The target is a type II toxin-antitoxin system RelE/ParE family toxin from Wolbachia.

Target sequence: MKKSGEKSYLVRCDRRVLKKHIPALPARIRPIIVDFIDNDLAIDPLSAGKKLHGEFEGYRRAGINTYRIIYSVDTAERTVDVVSAKHRQGVYKQSLKKTKKR

Starting minibinder sequence: MKILKKLAKKYGKDPKFKDFLKDFSKLSKEDQEFFLSAFERGEKRNKSISEYAKFVKKALKNQ

This is the structural model for those sequences.
């Protein structure tokens, strides 16, 4: 049973998420997305989103309407690394640093 | 709208719910849909009506 505010994961954000993605969110919705990152992902990142597959293997996706948060979870180290937080149209473009050939 | 019906059943007697609905109705249709999606996630984690109302008030201030 989880208590309100009980965080068991350390959430870290990629520099681009902090400096580009979050500031680019509309100001009116930014607080609820930041709250999701700071709290929902810190409390239970495995249930907060679903696994991605294929070229995005190792990442999970959570969605709020048309916005997506892409992150990875290390259950042994109890860490969450957020690599994207933006509108779904651009979320798979740069933030995962995917290359077709890697 | 399924999440609003659930909230009304759970919080319909709470004075904060009436204030929440008043504020929620002032949002654009796009923002209403965004917050309904976010509230759907919040119900999985049992967020309170006060928490939902807080985010709506912030959105109104940041138009």
């Amino acid at each position: 049973m989880k208590k309100s505010g009980e965080k068991s994961y350390l959430v870290r954000c990629d520099r681009r998420v902090l400096k580009k993605h979050i500031p680019a969110l509309p100001a009116r919705i930014r607080p609820i997305i930041v709250d999701f990152i700071d709290n929902d992902l810190a409390i239970d990142p495995l249930s907060a989103g679903k696994k991605l597959h294929g070229e995005f293997e190792g990442y999970r996706r959570a969605g709020i309407n048309t916005y997506r948060i892409i992150y990875s979870v290390d259950t042994a180290e109890r860490t969450v690394d957020v690599v994207s937080a933006k509108h779904r149209q651009g979320v798979y473009k740069q933030s995962l640093k995917k290359t077709k050939k890697r | 709208m399924k999440i609003l019906k659930k909230l009304a059943k759970k919080y319909g007697k709470d004075p904060k719910f009436k204030d929440f609905l008043k504020d929620f109705s002032k949002l654009s249709k796009e923002d209403q849909e965004f917050f309904l999606s976010a509230f759907e996630r919040g119900e999985k984690r049992n967020k309170s009506i006060s928490e939902y109302a807080k985010f709506v008030k912030k959105a109104l201030k940041n138009q």

All structures and binding changes described here are computed predictions, not measurements.

The first candidate carries Glu33Gln + Phe34Arg, and the modelled interface deteriorates sharply relative to the starting design, which remains the baseline. Both swaps lie in binder helix 3. Glu33 only grazes target Asn65, whereas Phe34 sits against target Ile29, Ile32, Ile33, Ile64, Asn65 and Tyr67. The candidate has no reliable placement, plausibly because a charged arginine is poorly suited to this largely nonpolar patch.

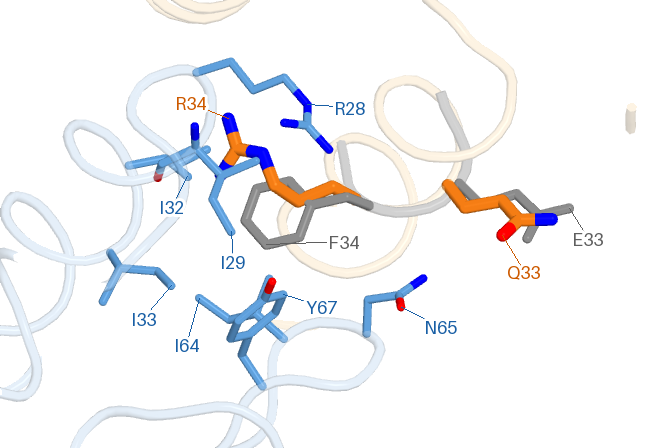
Phe34Arg and Glu33Gln are laid onto the earlier pose near target Ile32, Ile64 and Tyr67, with old side chains gray, new ones orange and target residues blue. Only one of the repeated predictions is pictured each time, with dashes for its possible hydrogen bonds; only those that persist from model to model count as bonds in the text.

With Arg45Gln + Phe55Ala, the modelled interface deteriorates greatly, and no dependable complex emerges. In the baseline, Arg45 of helix 3 forms a salt bridge with target Asp40, and Phe55 of helix 4 rests on target Pro31, Ile32 and Asp35. Glutamine lacks the charge and alanine lacks the ring, so either loss could be responsible.

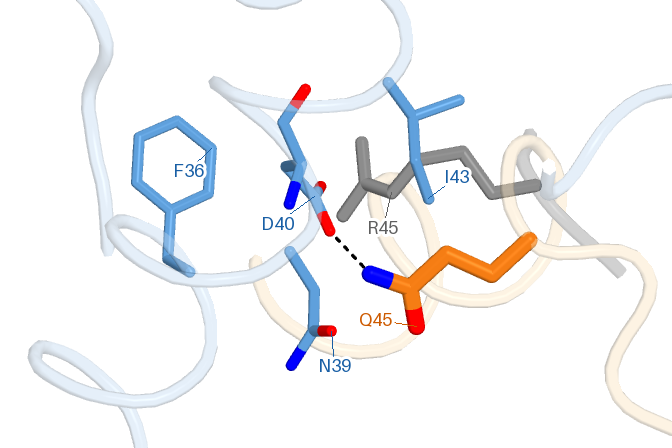
Arg45Gln is shown with target Phe36, Asn39, Asp40 and Ile43.

Lys47Tyr + Phe55Ser likewise brings a large deterioration in the modelled interface. Lys47, in the binder loop between helices 3 and 4, pairs with target Asp35, a salt bridge that tyrosine cannot make. Small, polar serine also offers little cover for target Pro31 and Ile32. The binder's position becomes uncertain, and the two effects cannot be separated.

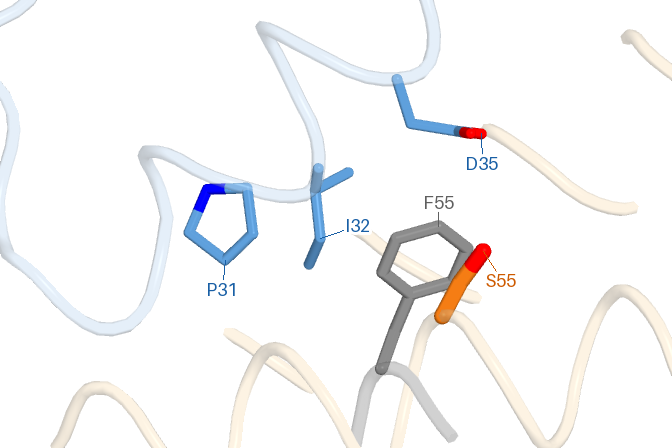
Phe55Ser is shown with target Pro31, Ile32 and Asp35.

The next candidate, Ala59Asp + Asn62Trp, makes the modelled interface much worse. Near the end of helix 4, Ala59 lies against target Arg28, and Asn62 against target Ala27 and Arg28. Aspartate might seem a good partner for the arginine, but no credible pose results. Burying a charge at a close contact or accommodating the bulky tryptophan may be too costly.

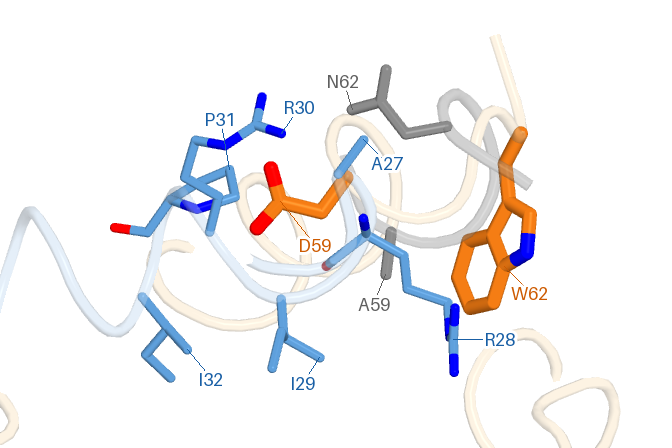
Asn62Trp and Ala59Asp are laid onto the earlier pose beside target Ala27, Arg28 and Pro31.

For Arg41Leu + Asn62His, the modelled interface improves, and this candidate becomes the baseline. Arg41 in helix 3 lies against target Phe36 and Ile64 and hydrogen-bonds to the backbone of target Ala48 and Gly63. Leu41 keeps the nonpolar contacts without those bonds, while His62 touches target Ala27 and Arg28 as asparagine did. Binder Ser37 also loses its hydrogen bond to the backbone of target Asn65. Leucine may suit the hydrophobic surface well enough to offset these losses, although histidine could also contribute.

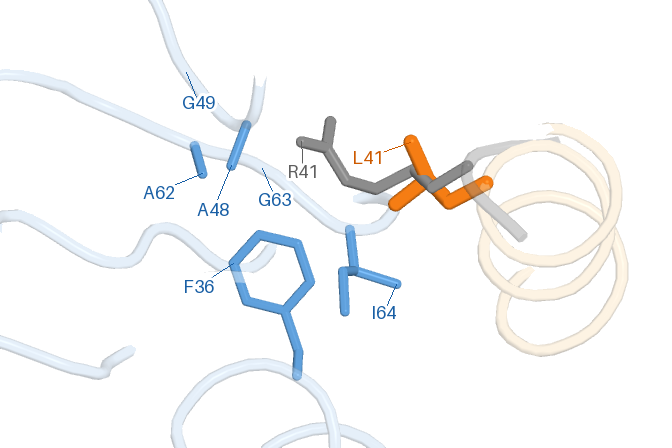
Arg41Leu is shown with target Phe36, Ala48, Gly63 and Ile64.

On combining Phe35Leu + Phe55Leu, the modelled interface deteriorates severely. Both binder phenylalanines, one from helix 3 and one from helix 4, contact target Ile32 in the baseline. Leucine preserves their hydrophobic character but is smaller and not flat, and the candidate finds no convincing position. Shape therefore seems to matter at one or both sites.

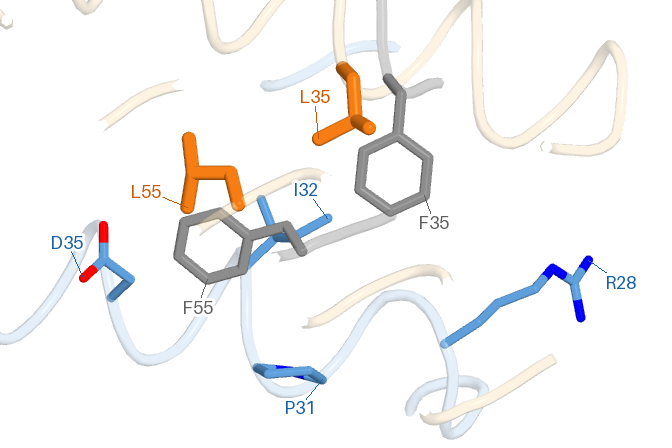
Phe55Leu and Phe35Leu are shown with target Arg28, Pro31, Ile32 and Asp35.

Lys47Arg + Tyr52Ile improves the modelled interface substantially, and both swaps enter the baseline. Arg47 retains the salt bridge to target Asp35, while position 52 in helix 4 has no consistent target contact as either residue. Elsewhere, binder Ser37 regains its bond to the backbone of target Asn65, binder Phe39 meets target Ile32, and binder Arg45 meets target Asn39. Arginine's broader charged group or altered packing inside the binder around Ile52 may seat helix 3 better, but neither swap is tested alone.

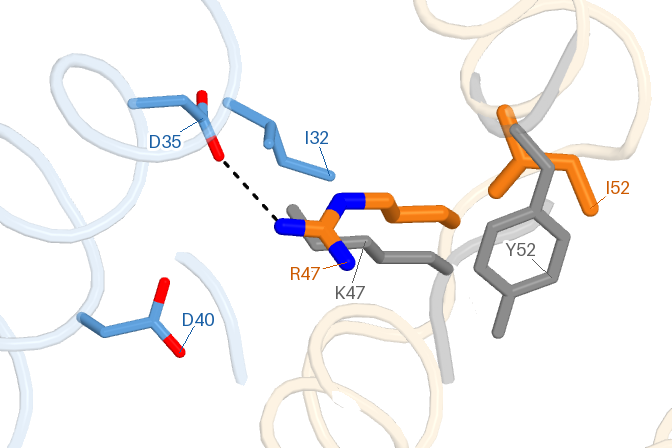
Lys47Arg and Tyr52Ile are shown with target Ile32, Asp35 and Asp40.

With Arg47Lys + Phe55Glu, the modelled interface suffers a major deterioration and the pose is no longer trustworthy. Lysine at position 47 paired with target Asp35 in earlier baselines, so suspicion falls more on Glu55. It would replace the ring covering target Pro31 and Ile32 with a negative charge, close to the like-charged Asp35.

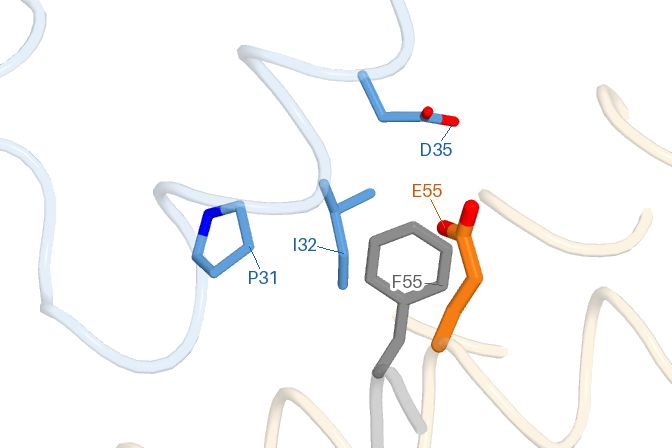
Phe55Glu is shown with target Pro31, Ile32 and Asp35.

Phe35Leu + Leu41Phe leaves the modelled interface far poorer than the baseline's. The pair removes a ring from beside target Ile32 and adds one where Leu41 meets target Phe36 and Ile64. No well-defined complex is obtained. Phe41 may be too bulky, but Phe35Leu has now appeared in two such candidates and could account for the result itself.

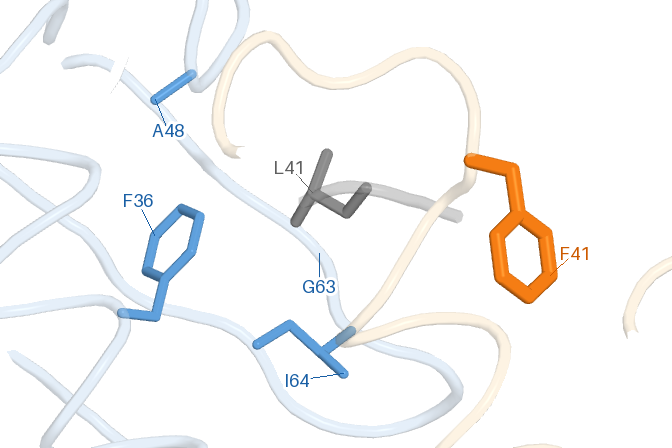
Leu41Phe is laid onto the earlier pose near target Phe36, Ala48, Gly63 and Ile64.

In the candidate Ala38Tyr + Gln63Lys, the modelled interface deteriorates markedly. Ala38 in helix 3 touches target Ile32; tyrosine keeps that contact, reaches target Ile64 and hydrogen-bonds to target Asp35. Binder Arg47 also gains a salt bridge to target Asp40. However, binder Phe39 leaves target Ile32, and the terminal Lys63 loses glutamine's marginal contact with target Arg28. The added contacts do not explain the outcome, though the large ring may disturb a close fit around Ile32.

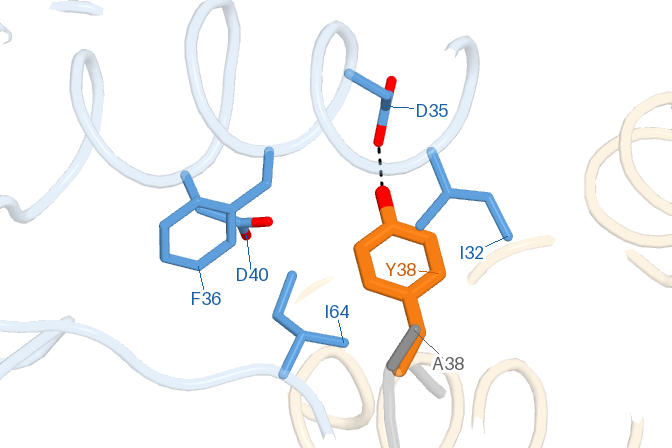
Ala38Tyr is shown with target Ile32, Asp35, Phe36 and Ile64.

The modelled interface of Phe55Arg + Ala59Tyr deteriorates steeply, with no reliable docking arrangement. Arginine could in principle pair with target Asp35, but it gives up the aromatic face presented to target Pro31 and Ile32. One helical turn along, tyrosine needs much more room than Ala59 occupies against target Arg28. Either change could unseat helix 4.

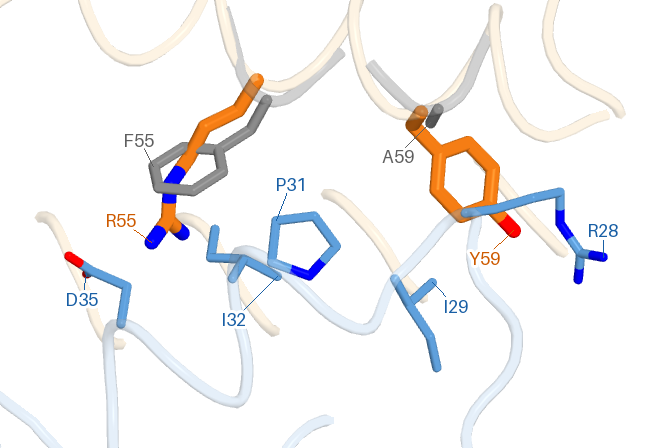
Phe55Arg and Ala59Tyr are laid onto the earlier pose near target Arg28, Pro31, Ile32 and Asp35.

Ala38Leu + Asn46Val also causes the modelled interface to deteriorate heavily. Binder loop residue Asn46 only brushes target Ser4, while Ala38 lies directly on target Ile32. The candidate cannot be placed with confidence. As with tyrosine, leucine may exceed the space at position 38, though valine could also strain the loop, since asparagine adopts backbone angles that valine rarely does.

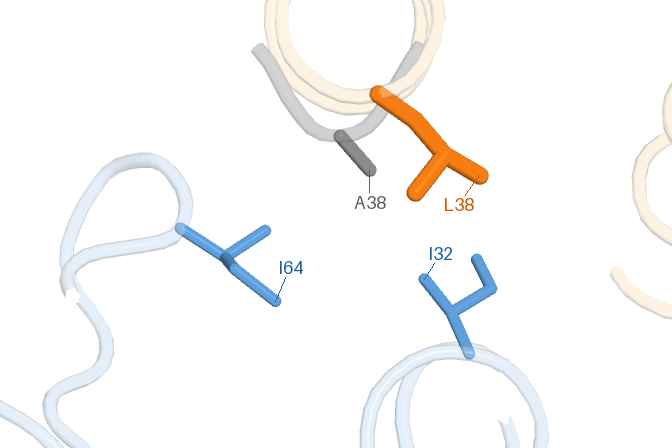
Ala38Leu is shown with target Ile32 and Ile64.

When Lys44Tyr + Ala59Val is introduced, the modelled interface deteriorates drastically and the binding mode is unresolved. Lys44 in helix 3 hydrogen-bonds to target Ser4 through backbone atoms, which does not obviously explain a need for lysine. Valine adds branching where Ala59 meets target Arg28. Crowding there would fit the aspartate and tyrosine results, although each comes with a second swap.

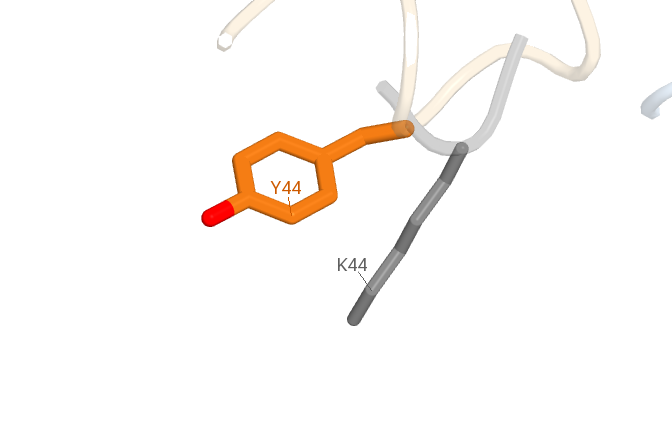
Lys44Tyr is shown, with no target residue near enough to be drawn.

Glu33Ser + Leu41Ile leaves the modelled interface essentially unchanged, and the baseline is kept. Ile41 contacts target Phe36 and Ile64 just as leucine does. Ser33 turns glutamate's faint contact with target Asn65 into a hydrogen bond, while binder Ser37 loses its bond to that residue's backbone. These changes may cancel, and position 41 appears to accept either branched aliphatic side chain.

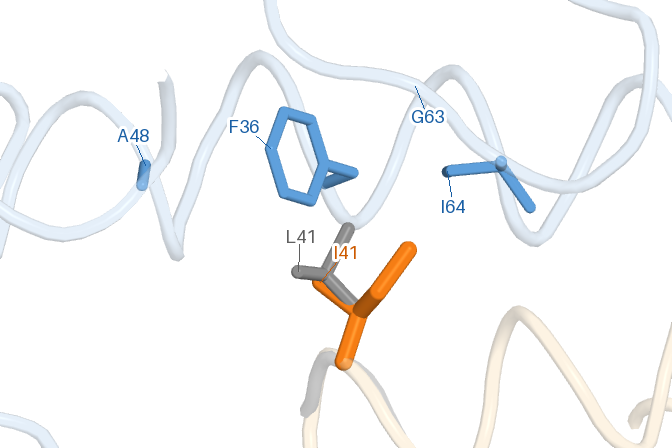
Leu41Ile is shown with target Phe36, Ala48, Gly63 and Ile64.

For Leu41Met + Arg45Met, the deterioration of the modelled interface is large. Met41 still touches target Phe36 but no longer target Ile64. Met45 lies along target Asn39, Asp40 and Ile43, yet cannot form the salt bridges that Arg45 makes in this baseline with target Asp35 and Asp40. Binder Arg47 picks up Asp40, apparently without making up for the lost charge, the reduced packing or both.

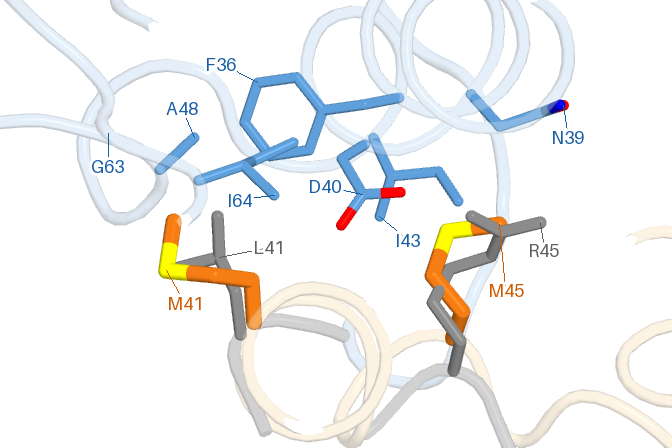
Arg45Met and Leu41Met are shown with target Phe36, Asn39, Asp40, Ile43 and Ile64.

With Ala53Arg + Lys54Glu, the modelled interface improves, and the pair is carried into the baseline. Neither helix 4 position has a persistent target contact before or after, so the contacts do not explain the gain. An indirect effect on the stability or surface charge of the helix that carries Phe55 is possible.

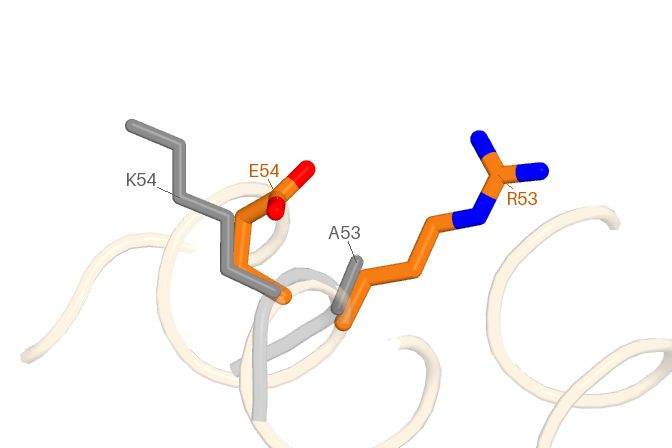
Ala53Arg and Lys54Glu are shown, with no target residue close enough to appear.

Asp31Asn + Leu41Gly produces a pronounced deterioration of the modelled interface. Binder Asp31, early in helix 3, lies against target Arg28 and forms a salt bridge that neutral asparagine cannot reproduce. Glycine removes the side chain facing target Phe36 and Ile64 and tends to destabilize helices. With both ends of the helix probably weakened, no secure pose remains.

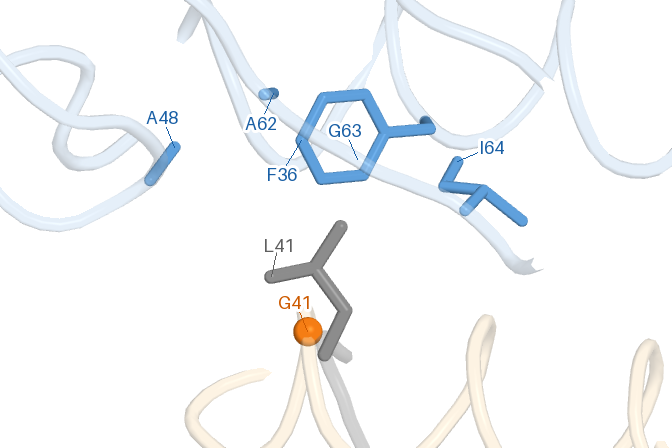
Leu41Gly is shown with target Phe36, Ala48, Gly63 and Ile64.

The modelled interface deteriorates with Glu33Lys + Gly42Asn, though not drastically. Lys33 stays at the fringe of target Asn65, while Asn42 in helix 3 makes fuller contact with target Asp40 than glycine did. Binder Arg47 gains a salt bridge to Asp40, but binder Lys44 loses a hydrogen bond to target Ser47. The added side chain may shift this end of the helix, although the charge reversal at position 33 could also matter.

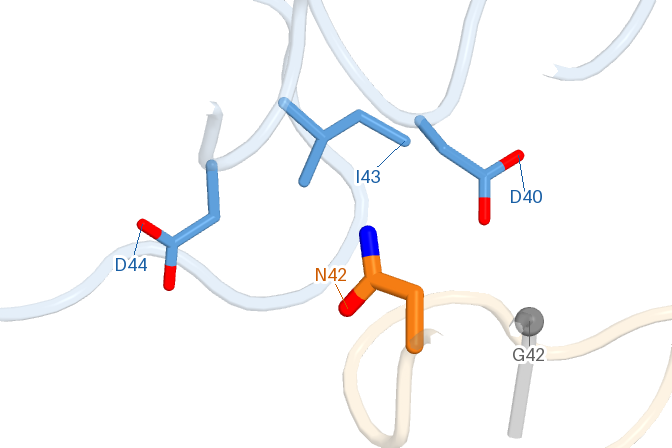
Gly42Asn is shown with target Asp40, Ile43 and Asp44.

Ala38Val + Arg45Asn makes the modelled interface deteriorate sharply, leaving the binder without a dependable pose. Valine enlarges the side chain against target Ile32, and short, neutral asparagine cannot replace the salt bridges from Arg45 to target Asp35 and Asp40. Both explanations agree with earlier candidates at these positions, and neither is isolated.

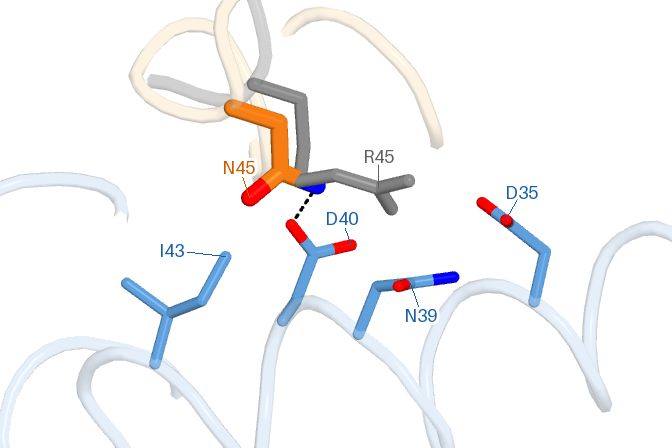
Arg45Asn is shown with target Asp35, Asn39, Asp40 and Ile43.

The best design overall carries Arg41Leu + Lys47Arg + Tyr52Ile + Ala53Arg + Lys54Glu + Asn62His. Its modelled interface is confidently placed and greatly improved over that of the starting design.

Final sequence: MKILKKLAKKYGKDPKFKDFLKDFSKLSKEDQEFFLSAFELGEKRNRSISEIREFVKKALKHQ

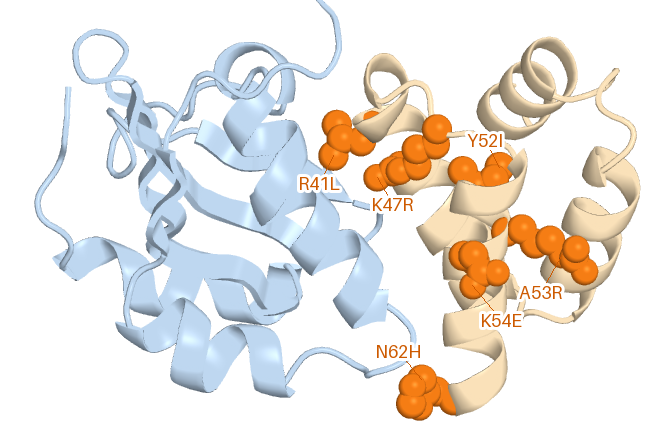
The final complex is shown with the target pale blue, the binder pale orange and side chains that differ from the start as orange spheres.

Because every candidate changes two residues, the preferences at individual positions are inferences. The predictions favor a hydrophobic center built around target Ile32, covered by binder Phe34, Phe35, Phe39 and Phe55, with Phe34 extending to target Ile64 and Tyr67 and Phe55 to target Pro31. They favor small alanines at binder positions 38 and 59, against target Ile32 and Arg28, and leucine or isoleucine at position 41, against target Phe36 and Ile64.

Around this center, the predictions favor complementary charges: binder Asp31 for target Arg28, binder Arg45 for target Asp35 and Asp40, and a positive residue at binder position 47, arginine in the best design, for target Asp35. At the edges, binder Ser37 bonds to the backbone of target Asn65, binder Lys44 engages target Ser4, Asp44 and Ser47, binder Lys58 rests on target Pro31, and binder His62 lies on target Ala27 and Arg28. Binder positions 52 to 54 may help without touching the target. The predictions argue against replacing the rings at binder positions 34, 35 and 55, enlarging either alanine, or neutralizing the salt-bridging residues, even when the replacement offers new contacts.